# Recognizing a helix and a strand edge on a bacterial dehydratase

A phenylalanine projects from a helix at the centre of this binding site, with a second phenylalanine one turn away and the edge of a β-strand alongside. The target is a putative bacterial pterin-4-alpha-carbinolamine dehydratase, and its partner is an 87-residue minibinder. All structures and binding effects described here are computed predictions rather than measurements.

Target sequence: MMITEEEATTMTEPSNAESDDQPQNEGLTDDEVRAALGRLPGWQLRDGALRRRFEFADFAEAFAFMSRVAPLAEAANHHPDWSNSYNVVTVDLISHDAGTLTMRDTDLAAAIQRVA

Starting binder sequence: NVFEMEVKAQESVDEKDVLRLVEFIEREMKKQGFEVKAKIVWSKEKPKPPDPEFKGTWDVLMHEEENGVRKINVYLSESEGLKSLSQ

The central residue is the target's Phe63. The binder's first helix lies across it and the neighbouring Phe59, while the binder's third strand pairs with the target strand running from Trp82 to Ser85. Each round mutates the current lead, the best binder so far, and is judged against it. Mutated residues always belong to the binder.

## The aromatic patch

Round 1 makes Phe24→Val + Asp59→Ser + Leu85→Phe. In the starting binder, helical Phe24 covers target Phe59, Ala60 and Phe63, strand residue Asp59 hydrogen-bonds to target Ser85, and loop residue Leu85 rests on target Phe59 and Ala60. The combination is predicted to impair binding severely. No reliable bound arrangement emerges. Valine may be too small to replace the ring, although the other mutations could share the blame.

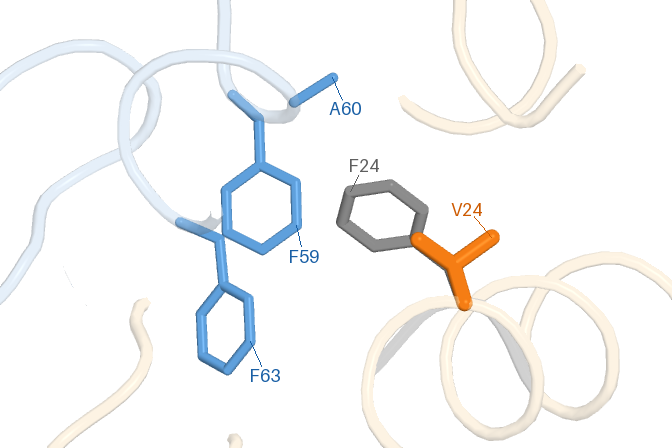
Phe24→Val is overlaid on the lead's pose beside target Phe59, Ala60 and Phe63, with the old side chain gray, the new one orange and target residues blue. Throughout, dashed lines are the polar contacts of just the one model drawn; the discussion ignores those that don't recur across predictions.

Round 2 combines Phe24→Lys + Trp58→Gly. Phe24 covers the aromatic patch, while Trp58, on the third strand, touches target Phe59 and Tyr86 and pairs with the Tyr86 backbone. The change is predicted to be strongly deleterious, and the binder cannot be placed with confidence. A charge on a nonpolar surface and a flexible glycine in a strand are both plausible causes.

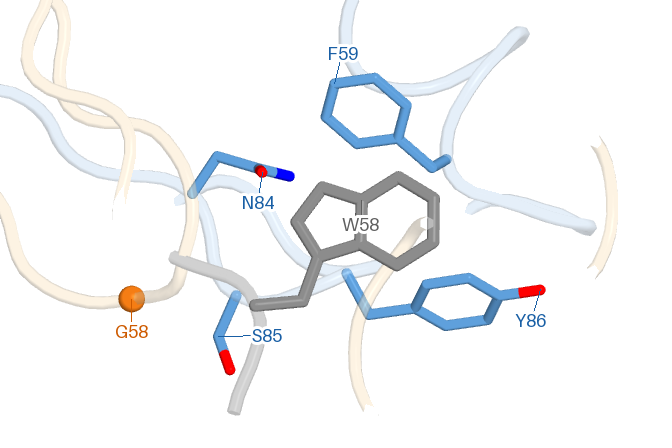
Trp58→Gly is overlaid on the lead's pose near target Phe59, Asn84, Ser85 and Tyr86.

Round 3 tests Ile25→Phe alone, at a helix position that leans on target Phe63. Binding is predicted to be greatly impaired. The new ring reaches both Phe59 and Phe63 of the target, so lost contact does not explain the result. Perhaps the space suits a compact aliphatic group better than a rigid ring.

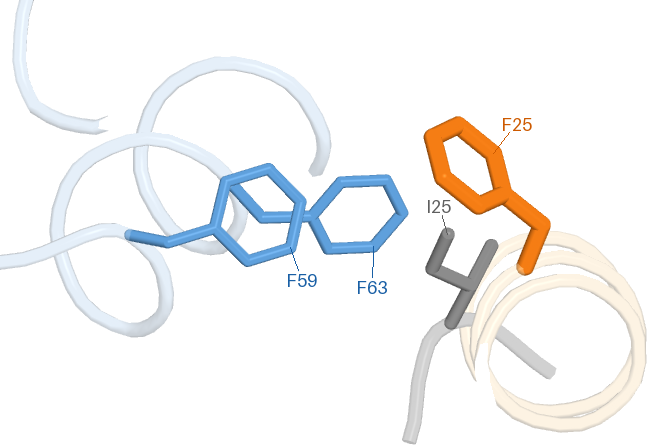
Ile25→Phe is shown with target Phe59 and Phe63.

## The strand edge

Round 4 alters the third strand with Asp59→Pro + Leu61→Pro + Glu64→Asp. Asp59 bonds to target Ser85, Leu61 lies against target Ser83, and Glu64 both touches and hydrogen-bonds to target His79. Together these are predicted to be highly deleterious. The binder shifts, positions 59 and 64 disengage, and its Val60 loses backbone pairing with target Asn84, although Pro61 makes a backbone hydrogen bond to target Trp82. Proline lacks an amide hydrogen and restricts the backbone, so a closely spaced pair probably distorts the strand.

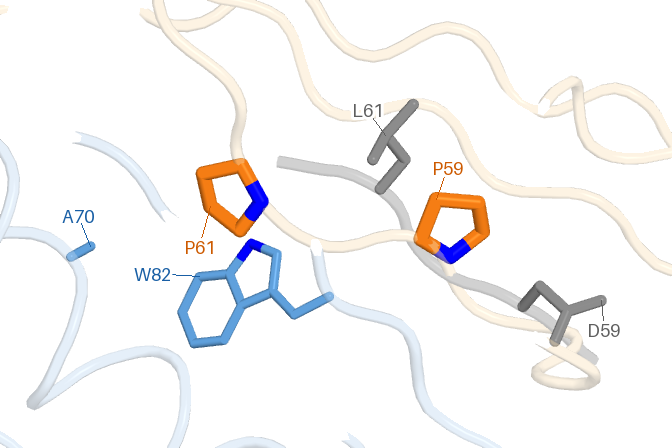
Leu61→Pro + Asp59→Pro appear with target Ala70 and Trp82, with the earlier binder superposed.

Round 5 brings Met62→Trp + Leu85→Ser. Strand residue Met62 nestles among target Phe63, Met66 and Trp82 and pairs with the Trp82 backbone, while Leu85 covers target Phe59 and Ala60. The prediction is a large impairment of binding. Trp62 keeps the same neighbours and adds target Ala70, but the backbone bonds disappear, and Ser85 makes no lasting contact. The indole may prise the strands apart, while serine gives up nonpolar cover.

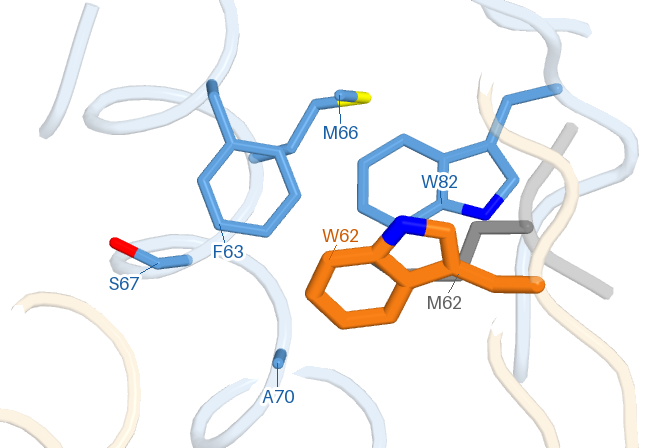
Met62→Trp is drawn among target Phe63, Met66, Ser67, Ala70 and Trp82.

## Along the target helix

Round 6 introduces Phe24→Ile + Gln32→Glu + His63→Phe. Phe24 sits on the aromatic patch, Gln32 farther along the helix meets target Ser67, Arg68 and Pro71, and the binder's strand residue His63 grazes target Trp82. This set is predicted to impair binding sharply. In a displaced pose, Ile24 misses target Phe63, Glu32 retains only target Ser67, and the new phenylalanine finds no stable partner. The binder's Val60 also loses its backbone pairing, suggesting that the disturbance spreads across the interface.

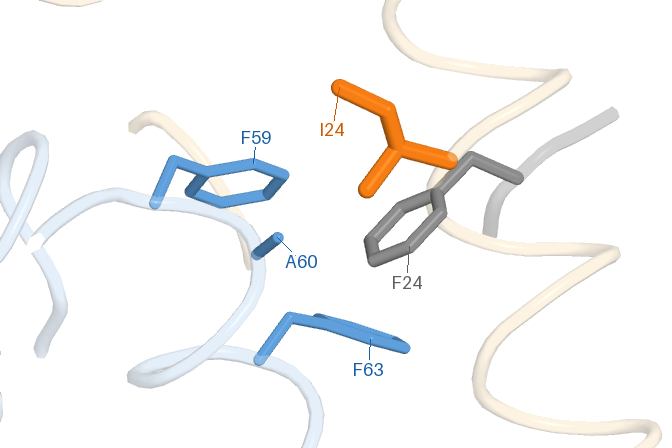
Phe24→Ile is shown against target Phe59, Ala60 and Phe63.

Round 7 makes Phe24→Ile + Phe34→Asp + Val60→Met. Besides the ring over the aromatic patch, this replaces a loop residue touching target Ala70, Pro71 and Glu74, and a strand residue touching target Phe59 and Asn84. The result is predicted to be strongly deleterious, with no dependable pose. Aspartate could be repelled by target Glu74 and methionine could crowd the centre, but neither effect is isolated.

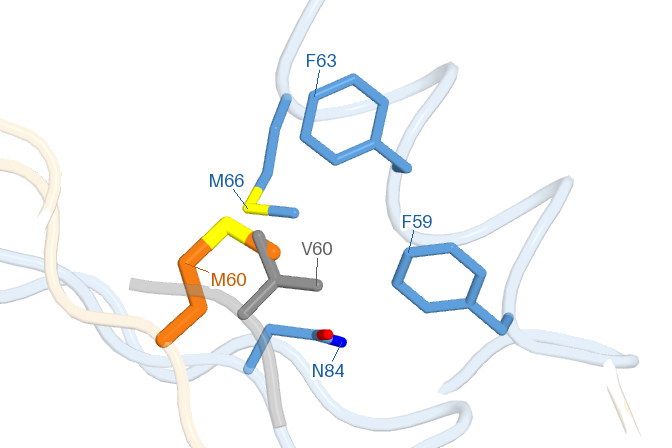
Val60→Met appears beside target Phe59, Phe63, Met66 and Asn84.

In round 8, Gln32→Leu replaces only the side chain lying along target Ser67, Arg68 and Pro71. It is predicted to impair binding severely, leaving the binder's placement uncertain. This partly polar surface may prefer a slender neutral amide to a branched hydrocarbon, though the contacts do not account for so large an effect.

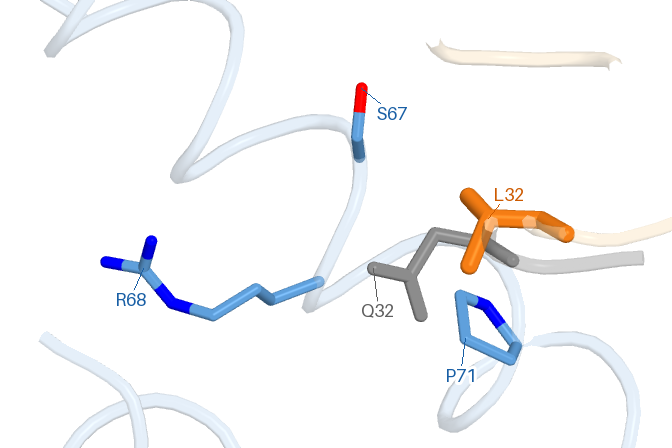
Gln32→Leu is drawn with target Ser67, Arg68 and Pro71.

## The ends of the paired strand

Round 9 tests Trp58→Pro, removing the indole that touches target Phe59 and Tyr86 at a position paired with the Tyr86 backbone. The mutation is predicted to improve binding, and this variant becomes the current lead. Pro58 merely brushes target Asn84. Elsewhere, the binder's Glu80 meets target Tyr86, and its Met62 loses a backbone hydrogen bond to target Trp82. These contacts offer little explanation, but the bulky tryptophan may have been an awkward fit.

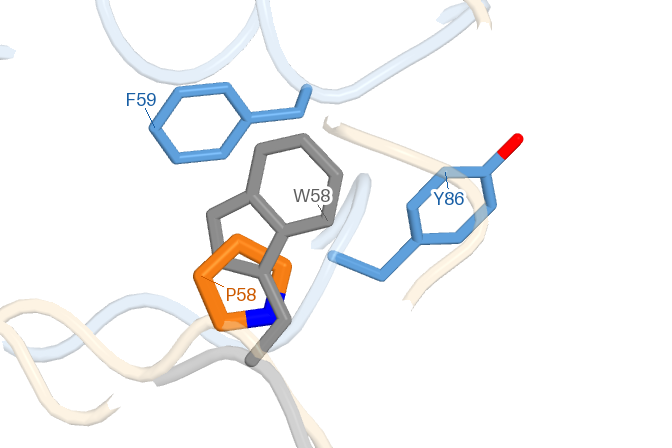
Trp58→Pro is shown beside target Phe59 and Tyr86.

Round 10 applies Pro58→Leu + Leu61→Glu + Glu64→Lys. Pro58 lightly touches target Asn84, Leu61 rests on target Ser83, and Glu64 bonds to target His79. The trio is predicted to be beneficial, and all are carried forward. Leu58 contacts target Phe59 and restores backbone pairing with target Tyr86, Lys64 forms a salt bridge to target Glu74 while staying against His79, and Glu61 has no steady partner. The binder's Glu53 gains a salt bridge to target Arg51, although its Met62 loses backbone pairing with target Trp82. Better anchoring at both ends of the strand plausibly outweighs the losses between them.

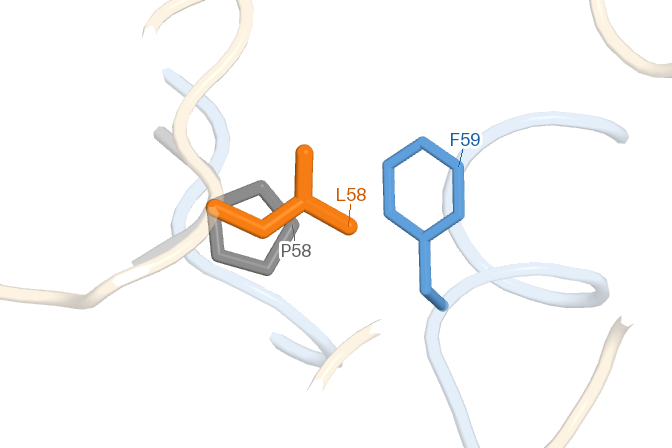
Pro58→Leu appears next to target Phe59.

## The rim and the adjoining groove

Round 11 makes Phe34→Val in the loop that covers target Ala70, Pro71 and Glu74. A large impairment of binding is predicted. Val34 no longer holds contact with the target, and the binder's Lys64 loses its bridge to target Glu74. The ring apparently provides a reach that valine lacks.

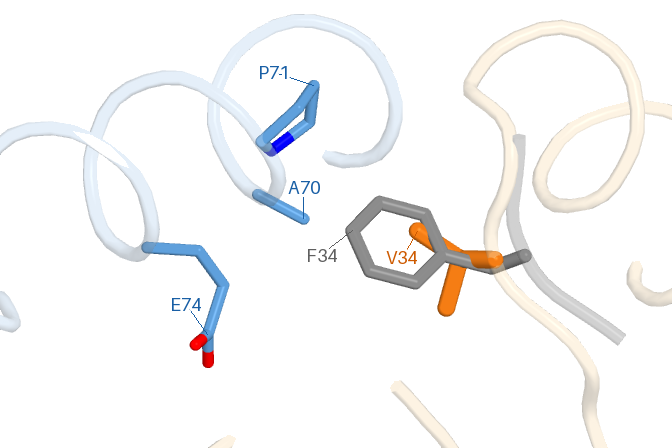
Phe34→Val is drawn with target Ala70, Pro71 and Glu74.

Round 12 pairs Asp59→Ser + Met62→Tyr. Asp59 touches and hydrogen-bonds to target Ser85, while Met62 occupies the groove formed by target Phe63, Met66 and Trp82. The pair is predicted to be highly deleterious. Tyr62 meets target His79 instead, Ser59 only skims target Asn84, and the salt bridge to target Arg51 is lost. As with tryptophan, a rigid ring seems a poor substitute for flexible methionine, though the missing Ser85 bond may also matter.

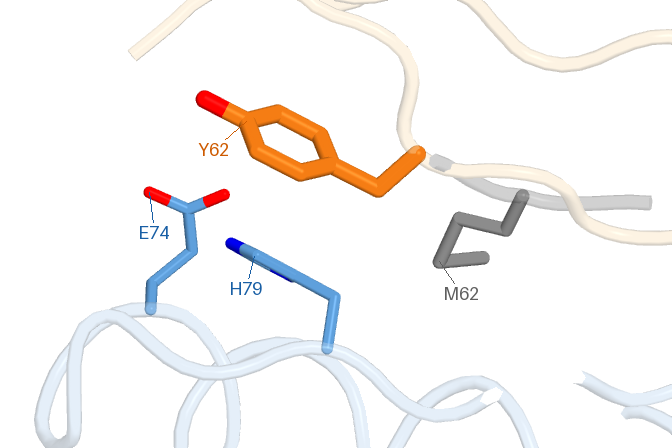
Met62→Tyr is shown near target Glu74 and His79, with the earlier binder superposed.

Round 13 introduces Leu21→Ala + Gln32→Phe + Glu53→Val. Helical Leu21 touches target Phe59, Gln32 lies along target Ser67, Arg68 and Pro71, and loop residue Glu53 bridges to target Arg51. These mutations are predicted to impair binding. Phe32 keeps the glutamine's neighbours, but Ala21 loses contact and Val53 only brushes target Ser83 and Ser85. The cost may therefore lie at positions 21 and 53, although Phe32 is not shown to be harmless.

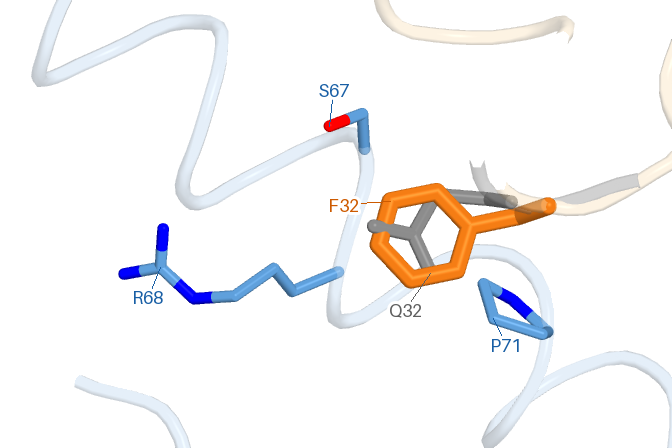
Gln32→Phe appears against target Ser67, Arg68 and Pro71.

## The flanks at target His79 and Tyr86

Round 14 makes Thr57→Gly + Lys64→Phe. Loop residue Thr57 has no persistent target contact, whereas Lys64 bridges to target Glu74 and touches His79. Binding is predicted to improve, and both mutations enter the current lead. Phe64 settles against target Ala70, Ala73 and His79. At the other flank, target Tyr86 is grazed by the binder's Gly57, contacted by its Leu58 and hydrogen-bonded by its Glu78. The small alanines probably leave room for a ring, whose burial may repay the lost salt bridges to target Glu74 and Arg51. Glycine may also help the loop adjust.

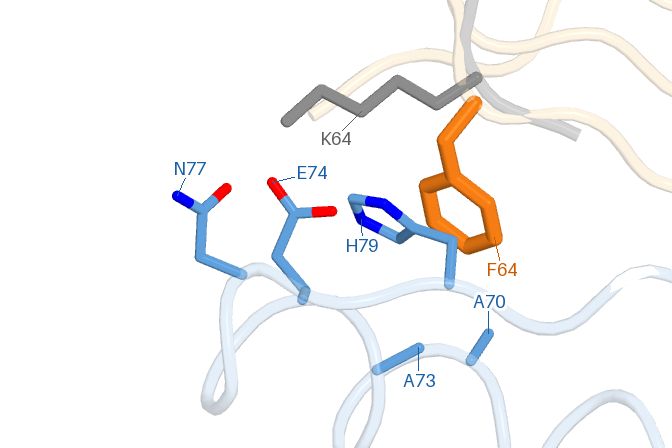
Lys64→Phe is drawn among target Ala70, Ala73, Glu74, Asn77 and His79.

Round 15 combines Gly56→Tyr + Phe64→Val + Ile72→Met. Loop residue Gly56 just reaches target Tyr86, Phe64 covers target Ala70, Ala73 and His79, and Ile72 on the fourth strand skims target Phe63. The set is predicted to be deleterious. Tyr56 and Met72 make fuller contact with those same partners, but Val64 keeps only target His79, and the binder's Val60 leaves target Phe63. Uncovering the alanines may cost more than the added packing returns.

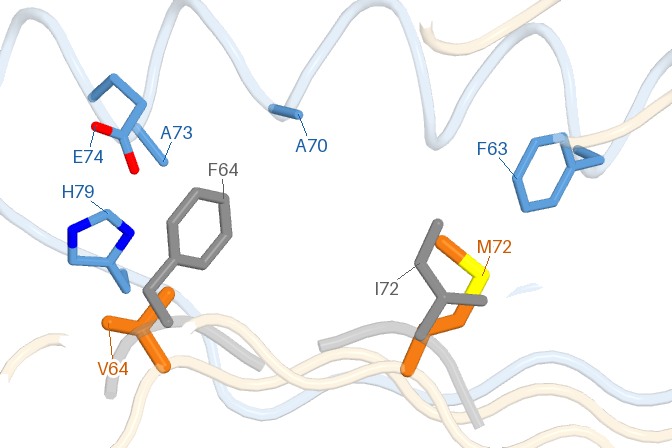
Phe64→Val + Ile72→Met are shown with target Phe63, Ala70, Ala73, Glu74 and His79.

## The centre of the interface

Round 16 applies Ile25→Phe to the current lead, where the isoleucine still rests on target Phe63. It is predicted to impair binding greatly. Phe25 now touches target Phe63, Ser67 and Ala70, while the binder's Phe24 moves from target Phe59 and Ala60 toward Ala64 and Ser67. Taken with round 3, this suggests that a ring here gains contacts at the expense of the helix's overall fit.

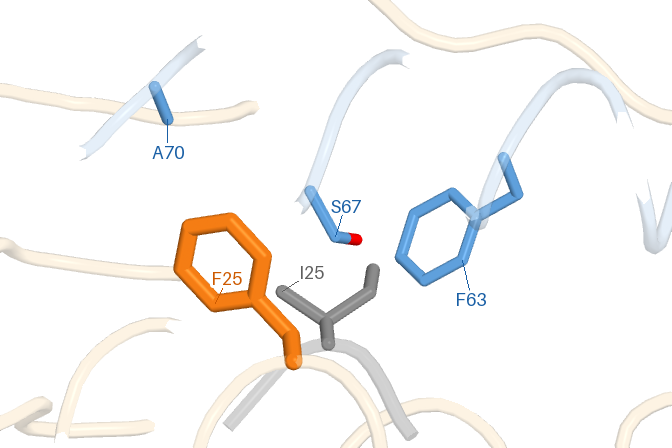
Ile25→Phe appears with target Phe63, Ser67 and Ala70, with the earlier binder superposed.

Round 17 tests Met29→Phe + Leu58→Pro + Asp59→Leu. Helical Met29 touches target Phe63 and Ser67, Leu58 contacts target Phe59 and pairs with Tyr86, and Asp59 bonds to target Ser85. The combination is predicted to be strongly deleterious. Phe29 keeps the same partners and Pro58 still touches target Phe59, but Leu59 only grazes target Asn84, and the hydrogen bonds to target Ser85 and Tyr86 vanish. A loosened strand is a likely cause. Since Pro58 is favored over tryptophan in round 9, proline alone cannot be assumed responsible.

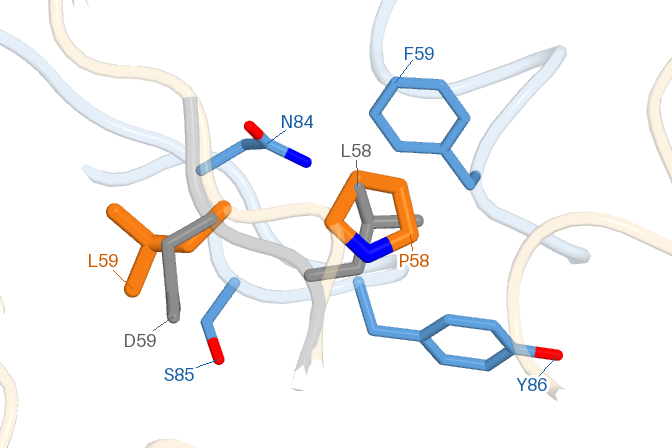
Leu58→Pro + Asp59→Leu are drawn beside target Phe59, Asn84, Ser85 and Tyr86.

## The interface as a whole

The best design is the lead from round 14, which is predicted to bind far better than the starting binder. It differs from the start by Thr57→Gly + Trp58→Leu + Leu61→Glu + Glu64→Phe.

Final binder sequence: NVFEMEVKAQESVDEKDVLRLVEFIEREMKKQGFEVKAKIVWSKEKPKPPDPEFKGGLDVEMHFEENGVRKINVYLSESEGLKSLSQ

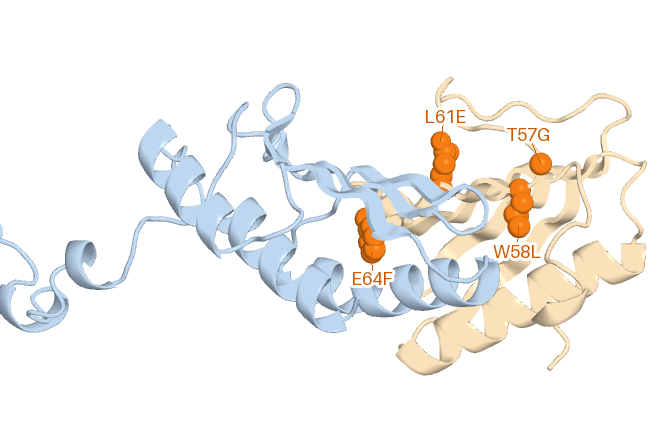
The final complex shows the target in pale blue and the binder in pale orange, with side chains that differ from the start as orange spheres.

The predictions favor a closely fitted nonpolar cover over target Phe59 and Phe63. On the binder, this means an aromatic ring at position 24, aliphatic side chains at 21, 25, 60 and 85, and flexible methionines at 29 and 62. Toward target Pro71, they favor a neutral glutamine at binder position 32 and a phenylalanine at 34. The preferences at 25, 32 and 34 rest on single mutations, while the others are inferred from combined changes.

Along the binder's pairing strand, the favored pattern is leucine at 58, a hydrogen-bonding aspartate at 59, intact backbone pairing at 60, and a ring at 64 over target Ala70, Ala73 and His79. The predictions discourage shrinking the rings at 24, 34 and 64, placing aromatics at 25 or 62, and putting prolines in the middle of the strand. They favor side chains that let helix and strand sit on the target together over those that merely touch more of it.